The target is a TfoX/Sxy family protein from Pseudomonadota. Its site is built mostly from loops and strands, with methionines and aromatic side chains lying among lysines and arginines.

Target sequence: MLVSVDYLAYVIEQLASLGHVSSRRMFGGVGLYADGLFFAILDGDSLYFKTDASNRGDYEQRGSKPFCPFPDKPTMVMNYHDVPADLLDEADELCCWARKSVAVAWAASKKKSATPRRKKSTPAVPSKKVSKKVSKKRLKRS

The starting binder is a helical miniprotein of 73 residues: LLTLNRLADYLADPRGYRQALDHLVADYEAIVRGLGVSPYQIELHREMVEMFLREYPEYREEWERARRRIEAQ

Predicted starting complex, target first:
Amino acid sequence: MLVSVDYLAYVIEQLASLGHVSSRRMFGGVGLYADGLFFAILDGDSLYFKTDASNRGDYEQRGSKPFCPFPDKPTMVMNYHDVPADLLDEADELCCWARKSVAVAWAASKKKSATPRRKKSTPAVPSKKVSKKVSKKRLKRS
Amino acid sequence: LLTLNRLADYLADPRGYRQALDHLVADYEAIVRGLGVSPYQIELHREMVEMFLREYPEYREEWERARRRIEAQ
Repeated sequence: MLVSVDYLAYVIEQLASLGHVSSRRMFGGVGLYADGLFFAILDGDSLYFKTDASNRGDYEQRGSKPFCPFPDKPTMVMNYHDVPADLLDEADELCCWARKSVAVAWAASKKKSATPRRKKSTPAVPSKKVSKKVSKKRLKRS
Repeated sequence: LLTLNRLADYLADPRGYRQALDHLVADYEAIVRGLGVSPYQIELHREMVEMFLREYPEYREEWERARRRIEAQ
């Protein structure tokens, strides 16, 4: 979805306290990066921030939905959630949520440099969720 | 099989375009061979290829050659 120049500029202005934020076209929209970490997507008039188990609850409590890049395939979603519209004009709070998403991106990148190859890789921050990722089936299924 | 999140990570780096294409081609071969790929994964692969080629049309001819090669096996 086309992202207007004015919308992109406004979002970057609101995120100024993160430091240097760069942008790159992707997925038919725009990806935003802080310190080389991909943490946000602009698509049309919408803004999405990267999520995982550590911050997804904040979005769900506000009724935010995950980003779906294919309108006719609603189950094909990414780990990015719709930023509540009232946050966009609240730069301090917007940046608070953005910093959590940068931390999510950082944590994901660190797992690639962590050690063992046993794949227990990320499944989970073993928080309280029940992971079906079955990362433990220890089988070589699939 | 490539996920949307991994595709996004490849595309965060300009060199990642080649890696994304190579992964999409390998996944297509797995699909054609019927190697345990679900209908959902087949649909997702098609959508990812279409999105990638819409964004980076300069790779369309290379994709088509790889696709034909795989289908001719």

The binder's first and third helices rest on target Phe27 and the target loop from Pro69 to Asn79. All structures and effects on binding here are computed, and none has been tested experimentally.

The first design, N5D with L11P, is predicted to lose much of its affinity for the target. In the starting design, binder Asn5 lies against target Met78 and Asn79 and hydrogen-bonds to the Asn79 backbone, while binder Leu11 grazes target Arg24, Met26 and Tyr33. The variant has no reliable pose. Aspartate cannot donate a side-chain hydrogen bond and proline may distort helix 1, so either could be responsible.

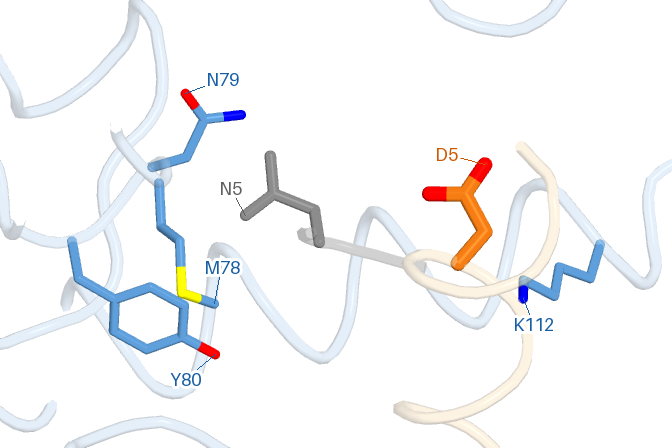
N5D overlaid on the earlier pose, with the old side chain gray, the new one orange and target Met78, Asn79, Tyr80 and Lys112 blue. The close-ups each come from a single predicted structure, whose polar contacts are dashed; the description keeps to bonds found in a majority of the models.

One would expect the design combining L4P, Y40K and M51I to bind more weakly than the running best. Binder Leu4 normally nestles among target Pro69, Phe70, Met76 and Met78, binder Tyr40 covers target Met76, and binder Met51 meets target Phe27 and Phe70. The mutations probably erode this hydrophobic packing, though the new pose is too uncertain to show how.

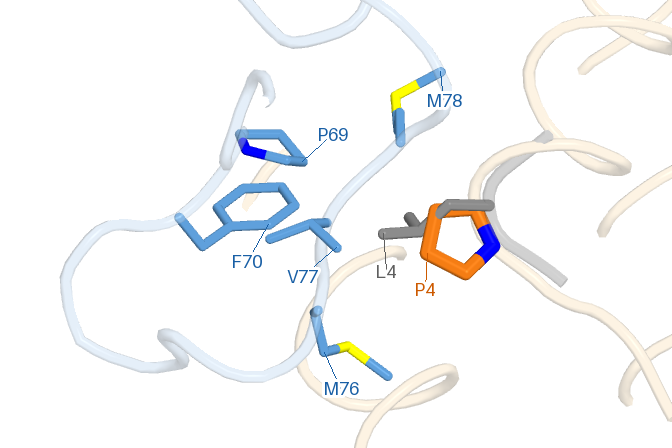
L4P beside target Pro69, Phe70, Met76, Val77 and Met78.

Predicted binding after L4A and Y17T is sharply reduced. Binder Tyr17, on helix 2, only brushes target Arg24, so I suspect that shrinking the well-surrounded binder Leu4 costs more. The variant cannot be placed reliably, however, and the two mutations are not separated.

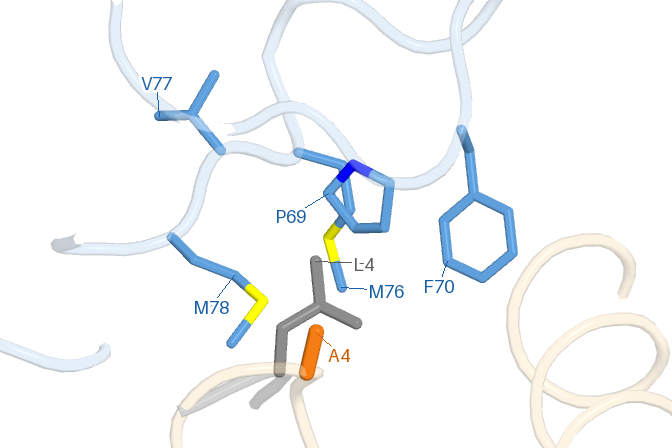
L4A beside target Pro69, Phe70, Met76, Val77 and Met78.

The A12D and M51I design is predicted to lose a great deal of affinity, and it finds no convincing pose. Binder Ala12 sits against target Tyr33 and Phe38, where aspartate would push a charge against aromatic rings. A branched isoleucine at binder position 51 may also fit less well than flexible methionine.

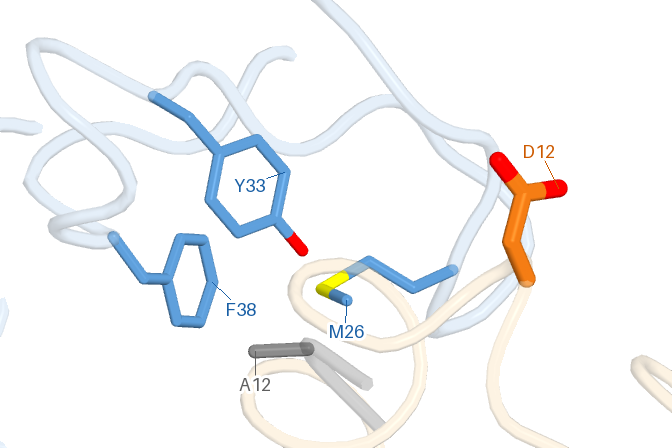
A12D overlaid on the earlier pose, with target Met26, Tyr33 and Phe38.

With N5F alone, one would expect far weaker binding. No dependable pose emerges, but this time the loss belongs to a single position. Phenylalanine is bulkier than binder Asn5 and cannot reproduce its hydrogen bond to the target Asn79 backbone, which suggests that a compact polar group matters more here than added hydrophobic surface.

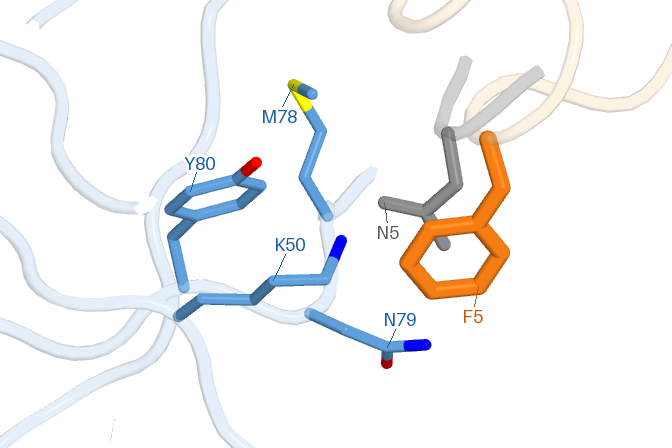
N5F overlaid on the earlier pose, with target Lys50, Met78, Asn79 and Tyr80.

Modelled binding after L7F is improved, and this design becomes the running best. Both leucine and phenylalanine at this helix 1 position lie against target Phe27. Since the partner is the same, the gain plausibly comes from the broader contact that two aromatic rings can make.

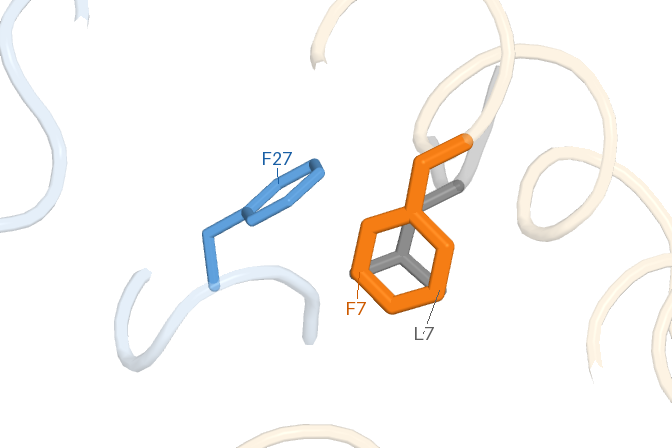
L7F beside target Phe27.

Adding N5V and D9Q is predicted to cost much of that design's affinity. Valine lacks the amide with which binder Asn5 holds the target Asn79 backbone, and glutamine lacks the charge that pairs binder Asp9 with target Lys50. Either loss could explain why the variant has no settled pose.

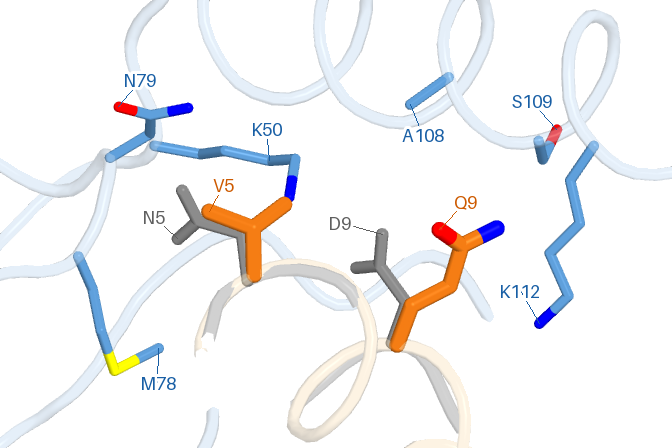
N5V and D9Q overlaid on the earlier pose, with target Lys50, Met78, Asn79, Ala108, Ser109 and Lys112.

One would expect the G16S, H23F and Y40W design to bind more tightly than the running best, and all three mutations are carried forward. Binder Trp40 keeps the tyrosine's contact with target Met76 and adds a hydrogen bond to target Thr75. Of the two previously unengaged binder positions, Ser16 in the loop just reaches target Lys112, while Phe23 on helix 2 still has no stable partner.

The pose also shifts. Binder Leu1, Ala8 and Ala12 pick up target Val77, Met78 and Phe27 respectively, while binder Leu4 leaves target Pro69, and binder Leu11 and Ala12 lose backbone hydrogen bonds to target Arg24. No single mutation can take the credit.

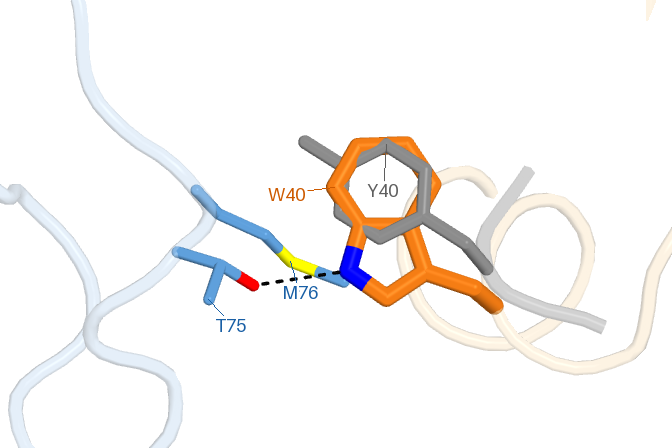
Y40W with target Thr75 and Met76, the old binder overlaid on the new pose.

After R6Q, P14R and L35M, computed binding is greatly reduced. Binder positions 6 and 35 have no lasting target contact before or after, and binder Arg14 lies against target Arg24 as the proline did. Bringing like charges together, or freeing a loop that proline stiffened, may be the trouble. In the shifted pose, binder Arg54 gains a backbone hydrogen bond to target Arg25, but binder Leu1, Trp40 and Glu55 lose their links to target Val77, Thr75 and Arg24 respectively.

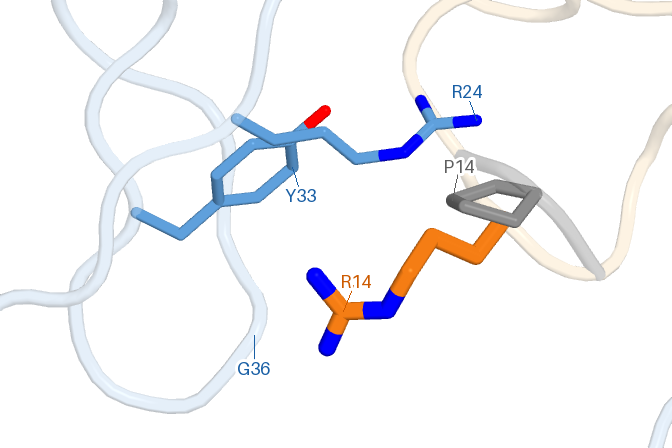
P14R with target Arg24, Tyr33 and Gly36, the old binder overlaid on the new pose.

The R54H and E55V design is predicted to suffer a large drop in affinity. On helix 3, binder Arg54 only skims target Gly28, whereas binder Glu55 forms a salt bridge with target Arg24 and leans on target Met26. Valine has neither that charge nor that reach, making it the likelier cause, though there is no trustworthy pose to check.

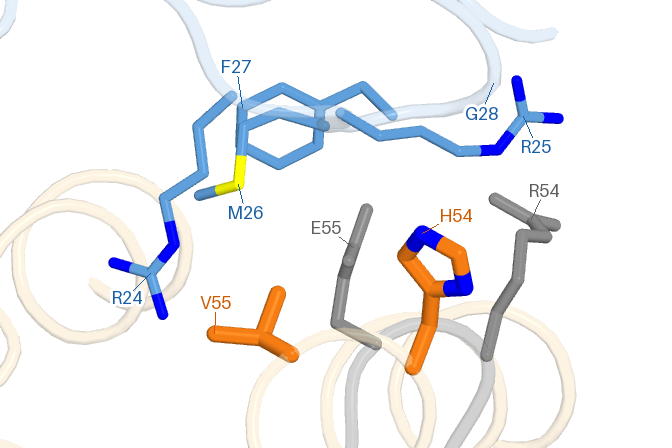
E55V and R54H beside target Arg24, Arg25, Met26, Phe27 and Gly28.

With W40Y and E55Q, one would expect tighter binding, and this design becomes the running best. The restored binder Tyr40 stays on target Met76 without the bond to target Thr75. Binder Gln55 keeps target Met26 but trades the salt bridge for a hydrogen bond to the target Arg25 backbone. As the pose shifts, binder Tyr56 takes up target Arg24 through packing and a hydrogen bond, and binder Leu1 leaves target Val77. The new arrangement along the target strand may explain the gain, but neither mutation is tested alone.

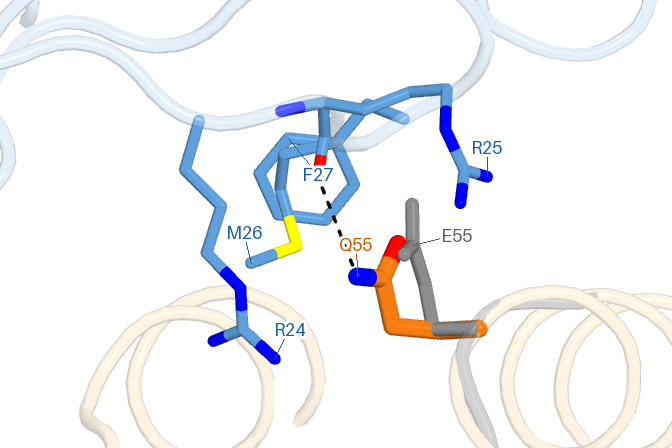
E55Q with target Arg24, Arg25, Met26 and Phe27, the old binder overlaid on the new pose.

Predicted binding after R33Y is essentially unchanged, and the mutation is not kept. The pose moves, but neither side chain at this helix 2 position makes a stable target contact.

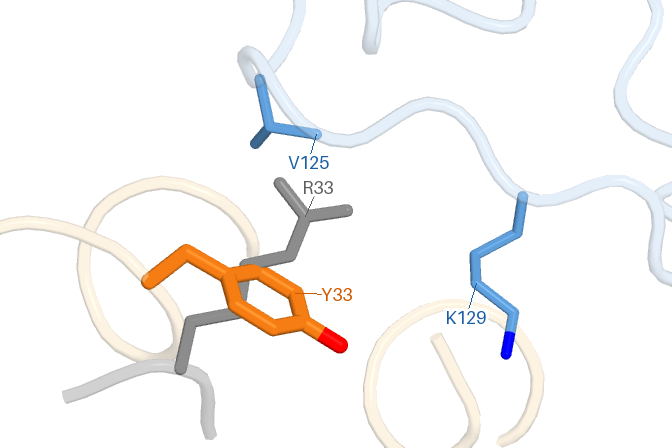
R33Y with target Val125 and Lys129.

The D9N and E43P design is predicted to lose much of its affinity, and its placement is uncertain. Binder Asp9 pairs with target Lys50 and makes a backbone hydrogen bond to target Lys112, while binder Glu43 lies along target Lys73 and Met76. Asparagine removes the charge for the salt bridge, and proline probably disrupts helix 3. Either could account for the result.

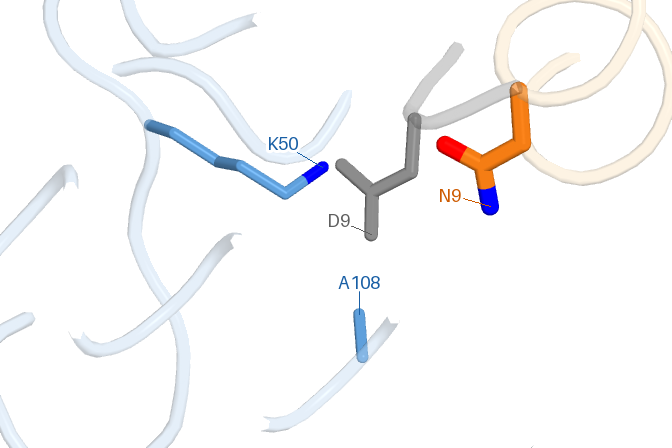
D9N beside target Lys50 and Ala108.

One would expect the R33D design to bind about as tightly as the running best, which stays in place. The arginine has no steady partner and the aspartate merely brushes target Ser127. Tolerance of both a ring and a reversed charge suggests that binder position 33 contributes little.

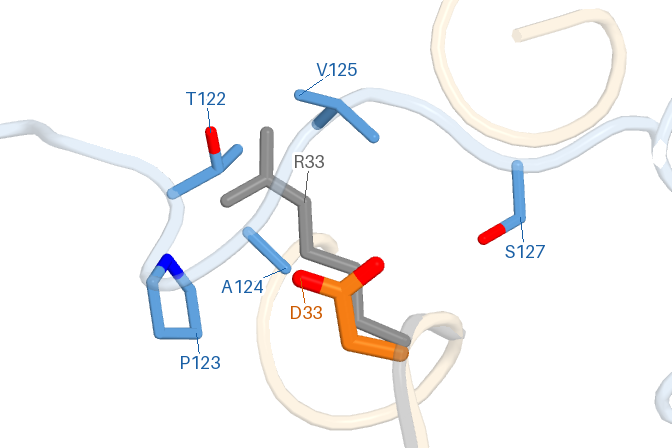
R33D with target Thr122, Pro123, Ala124, Val125 and Ser127, the old binder overlaid on the new pose.

Modelled binding after Q19E is about the same, so the glutamine stays. Binder Gln19, on helix 2, makes only glancing contact with target Arg117. Glutamate could in principle pair with that arginine, but it forms no lasting contact.

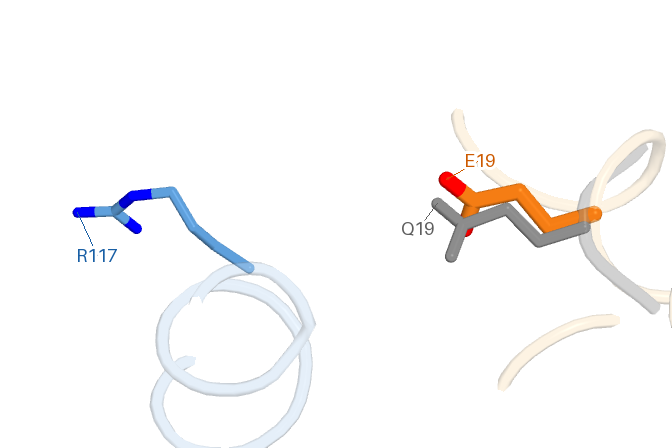
Q19E with target Arg117.

The D22W design is predicted to lose affinity heavily. Binder Asp22, a turn further along helix 2, does form a salt bridge with target Arg117, and tryptophan finds no partner in its place. The pose shifts, bringing binder Pro14 onto target Arg24 but taking binder Tyr10, Leu11 and Ala12 off target Lys112, Met26 and Phe27 respectively. The salt bridge may therefore help keep helix 1 seated.

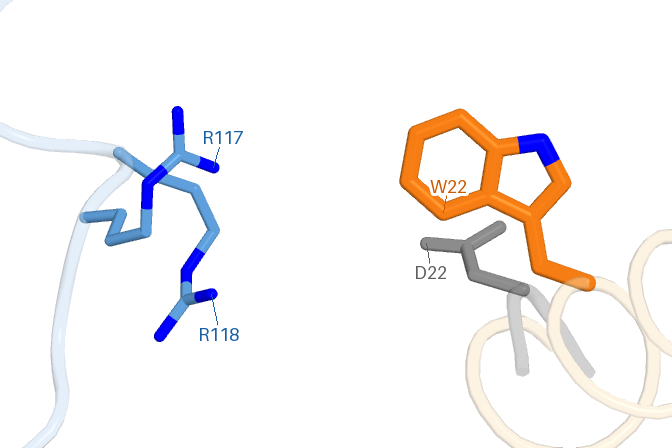
D22W with target Arg117 and Arg118.

One would expect the Y56E design to bind more weakly than the running best. At this binder loop position, glutamate replaces the tyrosine's packing and hydrogen bond to target Arg24 with a salt bridge, and binder Ala12 loses target Phe27. An exposed charge pair apparently offers less here than a ring lying against the arginine.

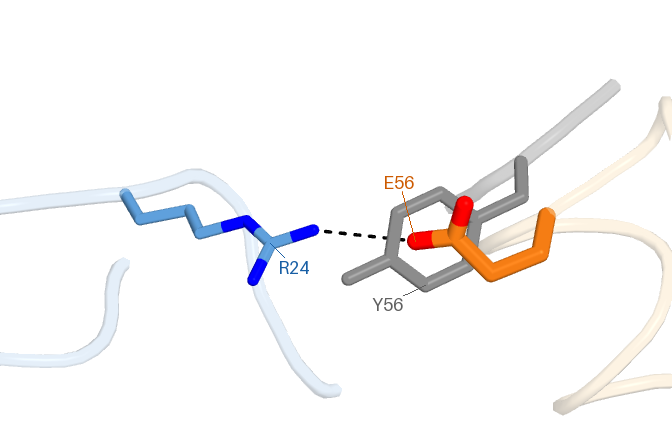
Y56E beside target Arg24.

Computed binding after L44F is sharply reduced. Phenylalanine touches target Met76 from helix 3 just as leucine does, but the pose moves. Binder Tyr40 gains a hydrogen bond to target Thr75, while binder Leu4, Ala12 and Tyr56 lose their packing against target Phe70, Phe27 and Arg24 respectively. The ring seems too bulky to fit without displacing the rest of the interface.

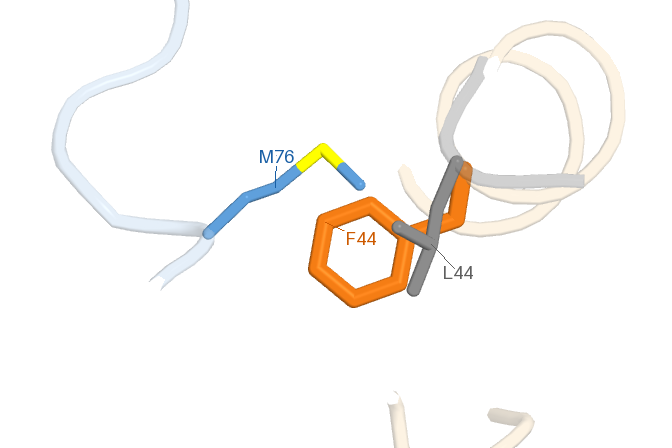
L44F with target Met76, the old binder overlaid on the new pose.

The best design overall is the one reached with W40Y and E55Q, which differs from the start by L7F, G16S, H23F and E55Q. It is predicted to bind far better than the starting design, with a confidently modelled interface.

Its sequence is: LLTLNRFADYLADPRSYRQALDFLVADYEAIVRGLGVSPYQIELHREMVEMFLRQYPEYREEWERARRRIEAQ

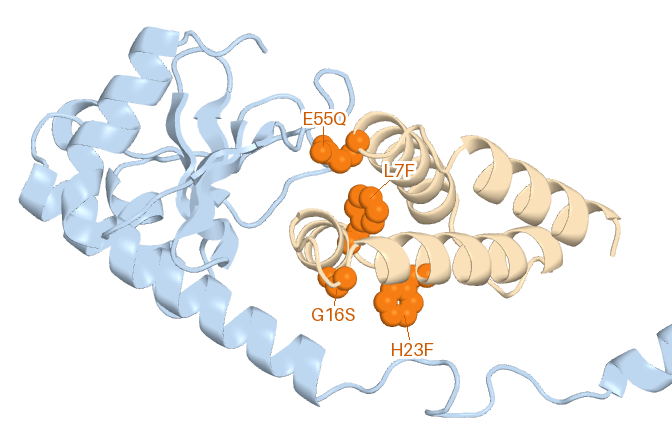
The final complex, with the target pale blue, the binder pale orange and the side chains that differ from the start as orange spheres.

The predictions favor a closely fitted hydrophobic center. Binder Leu4, Tyr40, Leu44 and Met51 together cover the target loop bearing Phe70, Met76 and Met78, while binder Ala8, Leu11 and the small Ala12 gather around target Phe27. Phenylalanine is preferred to leucine at binder position 7, although it is not among the final model's main contacts.

Around that center, they favor specific polar partners: amides at binder positions 5 and 55 for the target backbone at Asn79 and Arg25, aspartates at binder positions 9 and 22 for target Lys50 and Arg117, and tyrosine at binder position 56 for target Arg24. In the final model, binder Asp13 and Ser16 also engage target Lys112, binder Glu47 pairs with target Lys73, and binder Phe23 rests on target Arg118.

The clearest things to avoid in the binder are large aromatics at positions 5, 22 and 44 and glutamate at 56. Less certainly, because these mutations come in combinations, the predictions also disfavor prolines in the contacting helices, a smaller side chain at 4, loss of the charge at 9, aspartate at 12, arginine at 14 and valine at 55.